# Mutating a minibinder against Oceanispirochaeta thioredoxin

The target is thioredoxin from Oceanispirochaeta.

Target sequence: MTDLKDMQEIQDLMSSDGFHLFYLSRPACGVCTAVKEKVLVLLEDFPHIDSYYVNLDLVPEAAGQFSIFTIPAILLYVNGSEYVREARYLSITDLEHQIRRPYELAFNPS

Starting binder sequence: NEIEELKKELKKLKLDSPTFFKDLKKVFVKLQKKVKSIEELNLVVAEYWVSNDFDEEASEKFQEAFEAIKKKAEKRLAAQ

A model of the two together, with the target as the first chain:
Amino acid sequence: MTDLKDMQEIQDLMSSDGFHLFYLSRPACGVCTAVKEKVLVLLEDFPHIDSYYVNLDLVPEAAGQFSIFTIPAILLYVNGSEYVREARYLSITDLEHQIRRPYELAFNPS
Amino acid sequence: NEIEELKKELKKLKLDSPTFFKDLKKVFVKLQKKVKSIEELNLVVAEYWVSNDFDEEASEKFQEAFEAIKKKAEKRLAAQ
């Protein structure tokens, strides 16, 4: 995951072509480290997804922009549109199911 | 200015008060009426959130309160 430290950088990526996954966390969140590692393992199956770590202590504006104050949280943006929004009780299985359909359509079209 | 006074009102709220979310919502209503942009609203509220230690239940209530006033601010600002 690439660390994002600037709200403008986040906004630019949100509107960009491609698959952009934002992982929202705070250092004080004990469970967030373990969940982040599980997400990294999942993303090995999705090499065309670019992933970003957002420390909400450093970029609090992102919490407001996404309207997310329950962490850890994941947002997937695809070609400027929000496709996935999961927070708090992240299920890696549910996340995988939500990611796979748009990903296969984009990279394995029939 | 009016936004700085509302920030001061937020800082005075006591997290352990039984009326905390009632009082928070009152300040949020004032805030969404006075912000000049959604970016200003996002920053004020999020900076308040990061400066406090909300547990999970409180964070859910905080998010619900914010979402309600963000919708109102978006509607008001789009009408300008």
């Amino acid at each position: 995951m690439t660390d994002l430290k600037d709200m403008q950088e986040i906004q630019d990526l949100m509107s960009s072509d491609g698959f952009h996954l934002f992982y929202l966390s705070r250092p004080a969140c004990g469970v967030c480290t373990a969940v982040k590692e599980k997400v990294l393992v999942l993303l090995e199956d999705f090499p065309h997804i670019d992933s970003y770590y957002v420390n909400l202590d450093l970029v609090p504006e992102a919490a407001g922009q996404f309207s997310i104050f329950t962490i850890p949280a994941i947002l997937l943006y695809v070609n400027g549109s929000e496709y996935v929004r999961e927070a708090r009780y992240l299920s890696i299985t549910d996340l995988e199911h939500q990611i796979r359909r748009p990903y296969e359509l984009a990279f394995n079209p029939s | 200015n009016e936004i700085e006074e509302l920030k001061k009102e937020l800082k005075k709220l006591k997290l352990d008060s039984p009326t905390f979310f009632k009082d928070l919502k009152k300040v949020f209503v004032k805030l969404q009426k006075k912000v000049k942009s959604i970016e200003e609203l996002n920053l004020v509220v999020a900076e308040y959130w990061v400066s406090n230690d909300f547990d999970e239940e409180a964070s859910e209530k905080f998010q619900e309160a914010f979402e309600a006033i963000k919708k109102k601010a978006e509607k008001r600002l789009a009408a300008q």

All structures here are computed, and every effect on binding is judged from those models rather than measured.

## 1. p.Glu60Lys

Binder Glu60, in helix 4, lies against target Arg88 and forms a salt bridge with it. Introduced into the running best, for now the starting design, p.Glu60Lys produces no net change in predicted binding and is not kept.

Lys60 only grazes target Thr70, while binder Glu56 picks up packing and a hydrogen bond with target Tyr89. Either those contacts compensate, or the lost salt bridge is worth little.

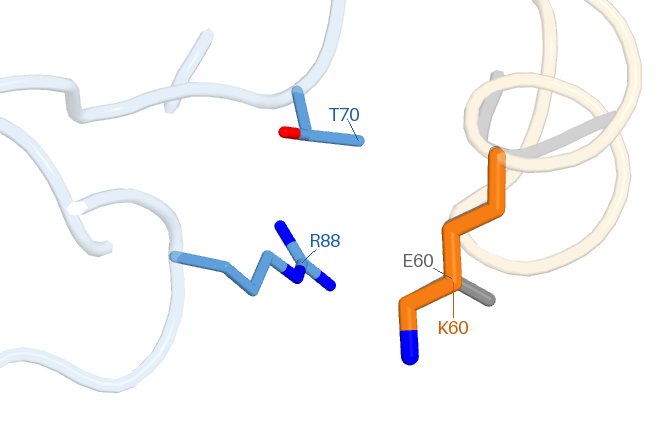
The p.Glu60Lys site, with the old side chain in gray, the new one in orange, and target Thr70 and Arg88 in blue. These views use one predicted model apiece and draw its polar contacts as dashes; the description keeps to bonds found in a majority of the models.

## 2. p.Trp49Asp

Binder Trp49, in helix 3, nestles among target Arg26, Leu56, Ala63 and Phe69. The binder with p.Trp49Asp is predicted to underperform the running best by a wide margin, so Trp49 stays.

The mutant cannot be placed reliably on the target. A short, charged side chain presumably leaves this largely nonpolar patch uncovered.

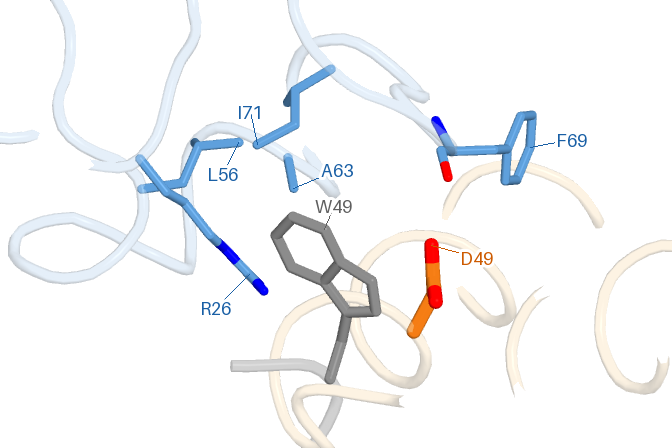
Close-up of p.Trp49Asp with target Arg26, Leu56, Ala63, Phe69 and Ile71.

## 3. p.Ser59Phe

Binder Ser59, in helix 4, makes only glancing contact with target Phe69 and Thr70. With p.Ser59Phe, predicted binding worsens sharply, and the mutation is dropped.

There is no dependable bound model to inspect. A phenyl ring may simply be too large here: a lightly touching residue does not necessarily have free space around it.

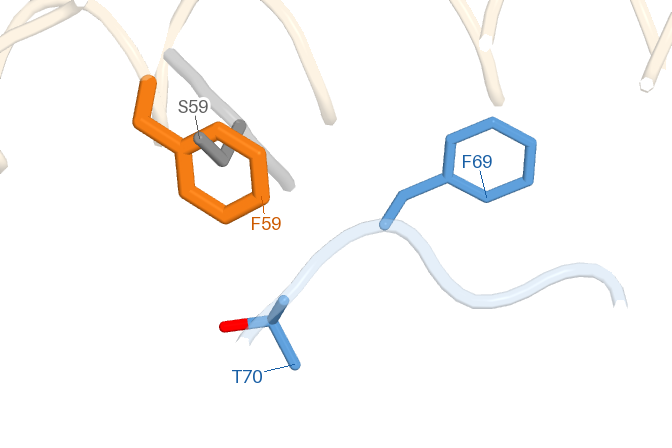
Close-up of p.Ser59Phe beside target Phe69 and Thr70.

## 4. p.Trp49Phe

This mutant puts a smaller aromatic ring where binder Trp49 meets target Arg26, Leu56, Ala63 and Phe69. Introduced into the running best, p.Trp49Phe produces a large loss in predicted binding and is discarded.

How the mutant would dock is uncertain. Aromatic character alone appears insufficient, perhaps because it takes the broad double ring of tryptophan to span the patch.

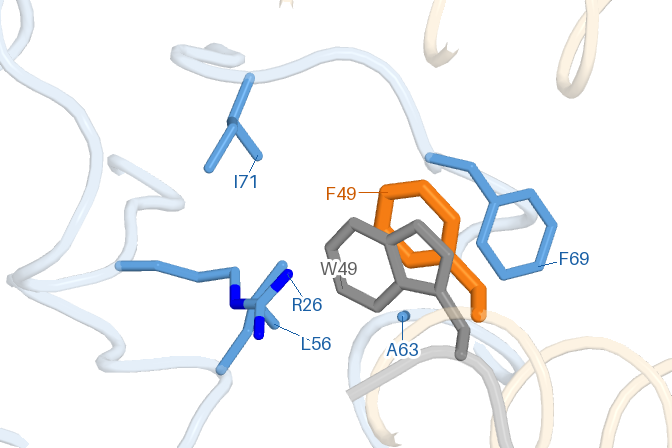
The p.Trp49Phe site among target Arg26, Leu56, Ala63, Phe69 and Ile71.

## 5. p.Trp49Glu

Glutamate, one carbon longer than aspartate, now replaces the binder tryptophan that covers target Arg26, Leu56, Ala63 and Phe69. The binder with p.Trp49Glu falls far short of the running best in the prediction and is set aside.

No trustworthy complex emerges. Any attraction to target Arg26 seems unable to repay the loss of the ring's packing.

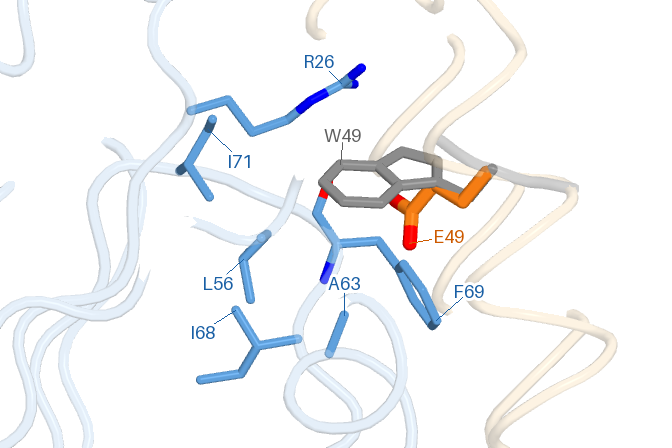
The p.Trp49Glu mutant laid onto the earlier design's pose, with target Arg26, Leu56, Ala63, Ile68, Phe69 and Ile71.

## 6. p.Glu47Asp

Binder Glu47, in helix 3, rests on target Pro60. When p.Glu47Asp shortens it while preserving the charge, predicted binding holds, and the running best is unchanged.

Asp47 scarcely reaches target Pro60. Elsewhere, binder Glu60 gains contact with target Thr70, and binder Gln63 with target Ile68. Close packing from position 47 looks dispensable, or at least easily offset.

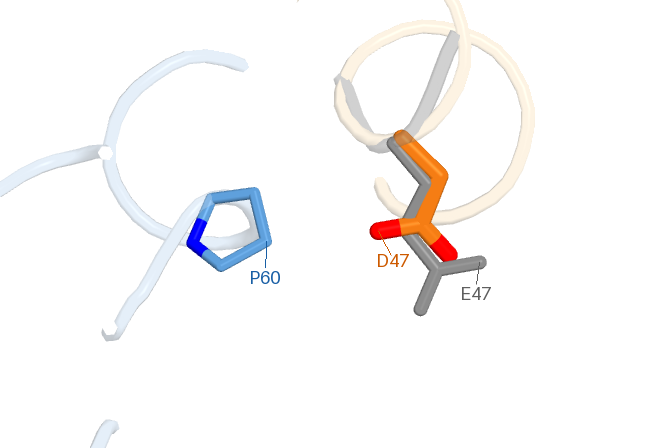
Close-up of p.Glu47Asp next to target Pro60.

## 7. p.Val45Glu

Binder Val45, in helix 3, just brushes target Phe69. Introduced into the running best, p.Val45Glu produces a steep loss in computed binding, so valine is retained.

The mutant has no convincing bound arrangement. The likely problem is a carboxylate next to a hydrophobic ring, where it would shed water without gaining a polar partner.

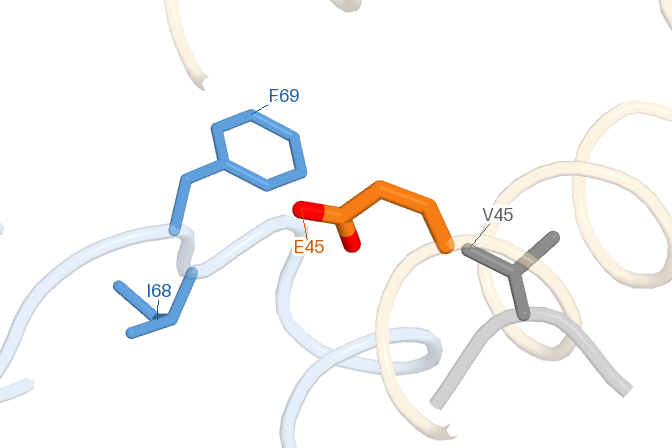
The p.Val45Glu site with target Ile68 and Phe69.

## 8. p.Gln63Lys

Binder Gln63, in helix 4, lies against target Ser67 and Phe69 and hydrogen-bonds to the backbone of each. The binder with p.Gln63Lys roughly matches the running best in predicted binding and is not adopted.

Lys63 still contacts target Phe69 but loses the backbone bonds. New hydrogen bonds join binder Glu56 to target Tyr89 and binder Glu67 to target Ser67, which may balance the loss.

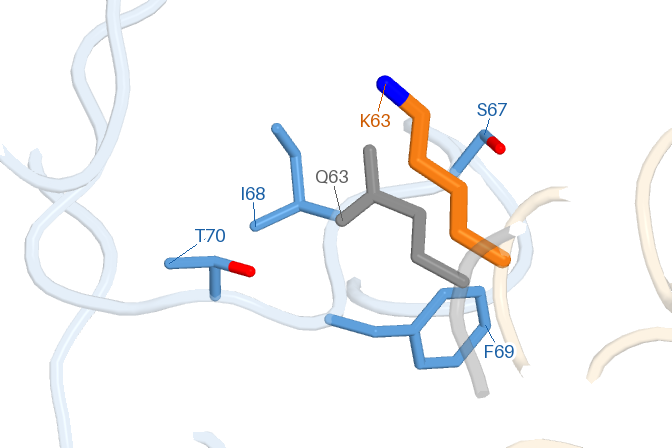
Close-up of p.Gln63Lys along target Ser67, Ile68, Phe69 and Thr70.

## 9. p.Leu43Met

Binder Leu43, in helix 3, leans on target Glu61. For p.Leu43Met, the prediction is that binding holds, and Leu43 remains.

Met43 leans on the same residue. The two side chains are nonpolar and similar in volume, which probably makes them interchangeable for this contact.

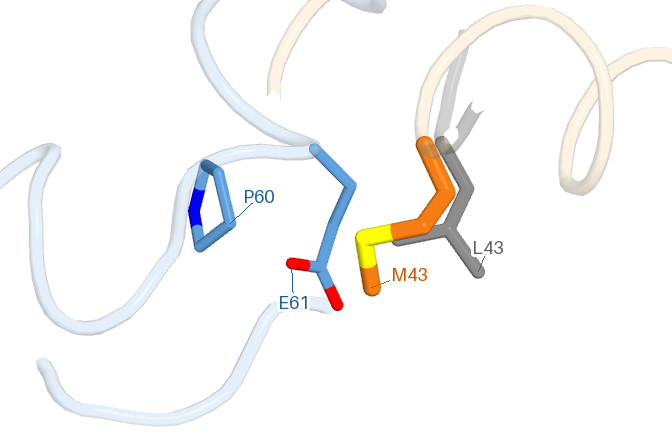
The p.Leu43Met site beside target Pro60 and Glu61.

## 10. p.Trp49Met

Here a flexible, nonpolar chain replaces binder Trp49 against target Arg26, Leu56, Ala63 and Phe69. Introduced into the running best, p.Trp49Met produces a loss in predicted binding and is not kept.

The loss is milder than with aspartate, glutamate or phenylalanine, but the docking is again unreliable, so contacts cannot say why. Together, these mutants suggest that the patch needs tryptophan's size and shape.

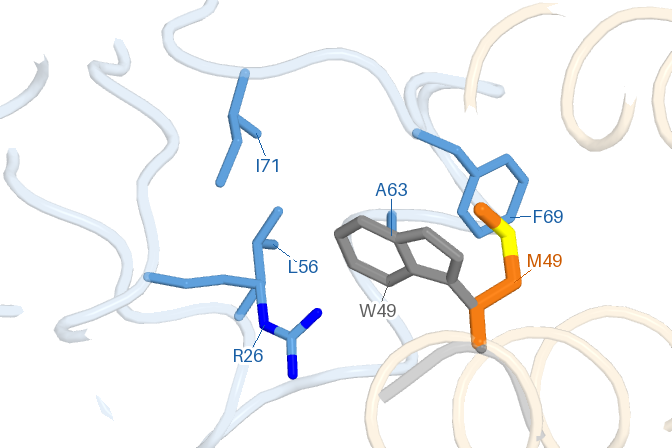
The p.Trp49Met mutant superimposed on the earlier design's pose, with target Arg26, Leu56, Ala63, Phe69 and Ile71.

## 11. p.Glu60Asp

This mutation shortens binder Glu60, which both touches and pairs its charge with target Arg88. The binder with p.Glu60Asp is predicted to match the running best, which stays as it is.

Asp60 preserves the salt bridge without the packing, and binder Gln63 no longer packs against target Phe69. Since lysine is also tolerated, neither length nor charge seems critical at position 60.

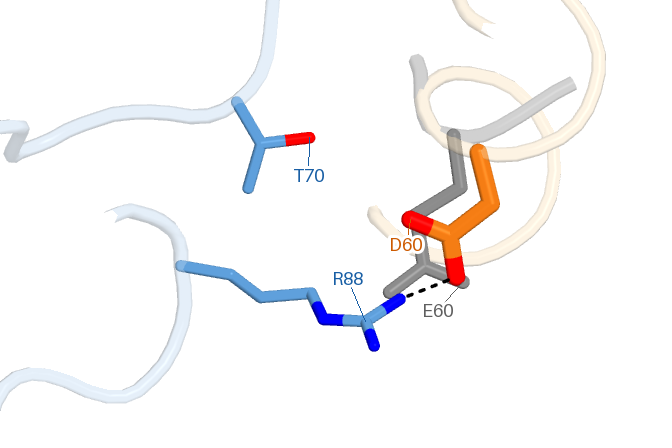
Close-up of p.Glu60Asp with target Thr70 and Arg88.

## 12. p.Lys70Glu

Binder Lys70, in helix 4, hydrogen-bonds to the backbone of target Gly64 and Gln65, and also to target Ser67. When p.Lys70Glu reverses its charge, predicted binding worsens greatly, and the mutation is rejected.

The modelled complex is too uncertain to read. Lysine can donate hydrogen bonds to backbone carbonyl oxygens, whereas a charged glutamate cannot and would probably repel them.

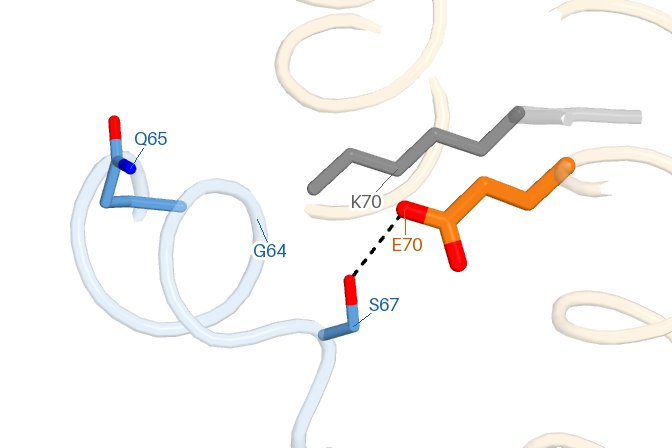
The p.Lys70Glu site with target Gly64, Gln65 and Ser67.

## 13. p.Glu67Leu

Binder Glu67, in helix 4, sits against target Ser67. Introduced into the running best, p.Glu67Leu produces a large gain in predicted binding. This mutant becomes the running best.

Leu67 sits against the same serine. Binder Gln63 gains packing with target Ile68 and gives up its hydrogen bond to the backbone of target Ser67. These shifts hardly explain so large a gain, especially as the Ile68 contact also appears in mutant 6. Possibly leucine is cheaper to bury than a carboxylate, or it steadies the helix.

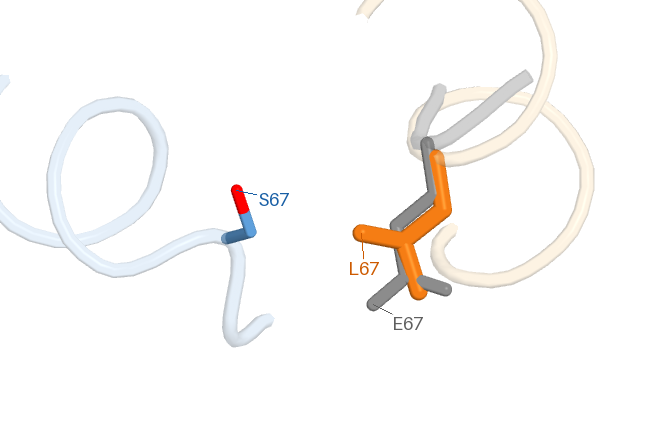
Close-up of binder p.Glu67Leu against target Ser67.

## 14. p.Ala46Gly

Binder Ala46, in helix 3, contacts target Pro60. The binder with p.Ala46Gly is predicted to outbind the running best and takes its place, carrying both Gly46 and Leu67 forward.

Gly46 only skims target Pro60 and Phe69, but its neighbours do more: binder Asn42 now hydrogen-bonds to target Gln65, and binder Val45 packs against target Phe69. Removing the methyl group may let the helix settle more snugly, outweighing glycine's usual cost to helix stability.

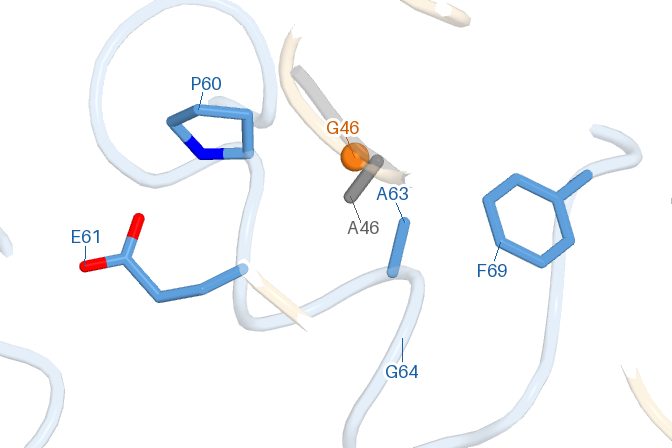
The p.Ala46Gly site with target Pro60, Glu61, Ala63, Gly64 and Phe69.

## 15. p.Phe66Tyr

Binder Phe66, in helix 4, lies across target Gly64, Ser67 and Phe69. With the hydroxyl added by p.Phe66Tyr, modelled binding worsens, so phenylalanine stays.

Tyr66 retains those contacts and adds a hydrogen bond to the backbone of target Gly64. However, binder Asn42 loses its bond to target Gln65, and binder Gln63 its packing with target Ser67. Accommodating the hydroxyl apparently costs more than its bond returns.

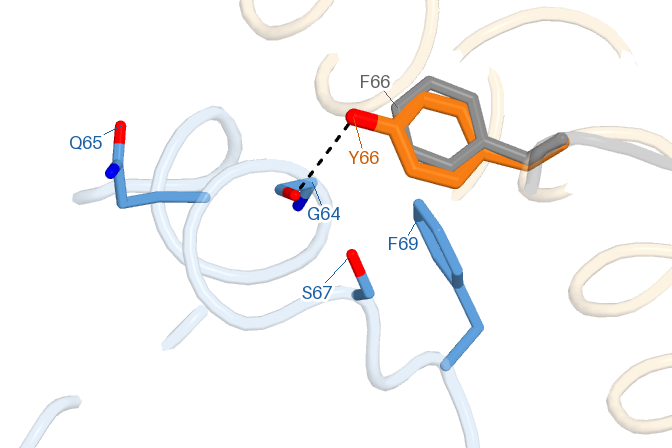
Close-up of p.Phe66Tyr with target Gly64, Gln65, Ser67 and Phe69.

## 16. p.Phe66Leu

A branched aliphatic chain now replaces the ring of binder Phe66 over target Gly64, Ser67 and Phe69. Introduced into the running best, p.Phe66Leu produces a heavy loss in predicted binding and is dropped.

Leu66 packs only against target Phe69, which gains packing from binder Ser59 but loses it from binder Val45. Leucine probably lacks the reach and flat face needed to cover target Gly64 and Ser67 as well.

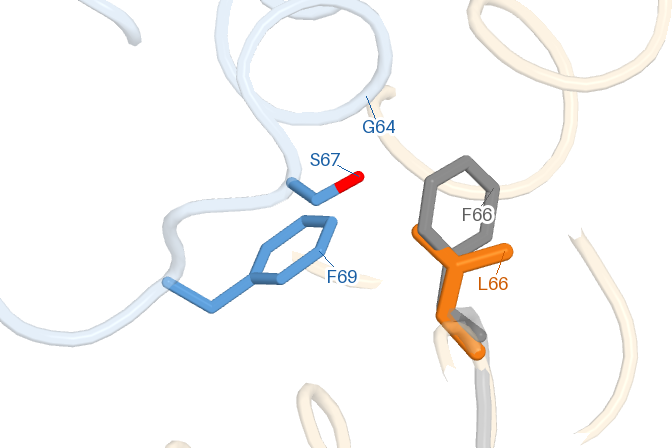
The p.Phe66Leu site with target Gly64, Ser67 and Phe69.

## 17. p.Lys70Arg

This mutation preserves the charge of binder Lys70, which hydrogen-bonds to target Ser67 and the backbone of target Gly64 and Gln65. The binder with p.Lys70Arg underperforms the running best in the prediction and is not kept.

Arg70 maintains those bonds and adds packing with target Gln65. Binder Trp49 gains a hydrogen bond to the backbone of target Phe69, and binder Glu56 now touches target Tyr89. The contacts do not explain the loss, though lysine's compact tip may fit with less strain.

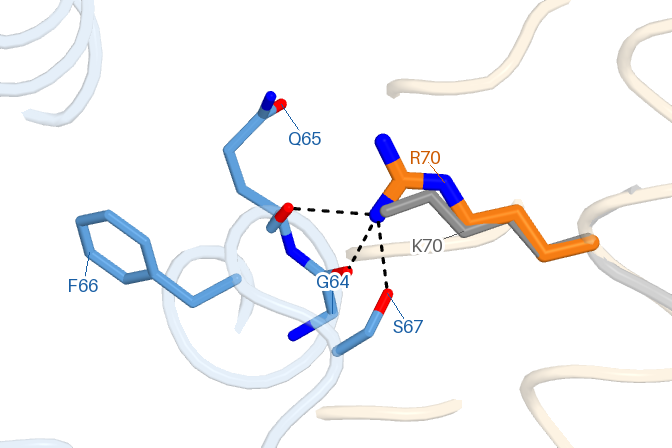
Close-up of p.Lys70Arg with target Gly64, Gln65, Phe66 and Ser67.

## The overall best design

The best design is mutant 14, which combines p.Glu67Leu and p.Ala46Gly. It is predicted to bind far better than the starting design, and its interface is modelled with confidence.

Final binder sequence: NEIEELKKELKKLKLDSPTFFKDLKKVFVKLQKKVKSIEELNLVVGEYWVSNDFDEEASEKFQEAFLAIKKKAEKRLAAQ

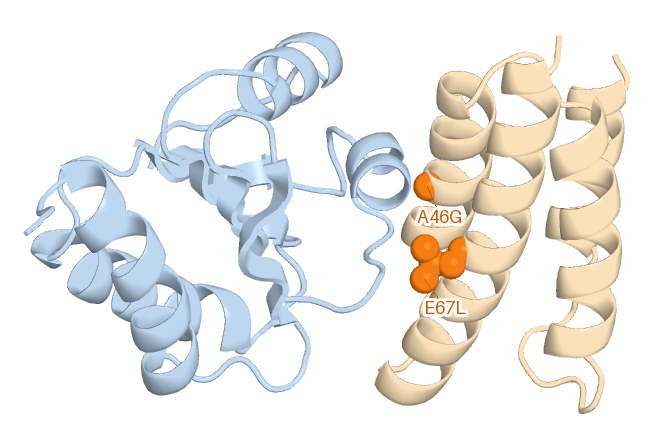
The whole final complex, with the target in pale blue, the binder in pale orange, and side chains that differ from the start as orange spheres.

## What this target wants from a binder

The predictions favor a binder whose helices 3 and 4 cover the target from Pro60 to Phe69, with binder Val45, Trp49, Phe62, Gln63 and Phe66 gathered around target Phe69. Among the binder positions tested, the interface appears to rest on tryptophan at 49, phenylalanine at 66, and lysine at 70 donating hydrogen bonds to the target backbone. Even conservative replacements at these sites weaken predicted binding.

The models also prefer nonpolar leucine to glutamate at binder position 67 and, with that leucine present, glycine to alanine at 46. Binder positions 43, 47, 60 and 63 tolerate the substitutions tried but gain nothing from them.

On the binder, the predictions argue against acidic side chains at 45, 49 and 70, a bulky ring at 59, and any shrinking of the aromatics at 49 and 66. They also warn against choosing a mutation just because it adds a hydrogen bond, since Tyr66 and Arg70 both bring new bonds and both lower predicted binding.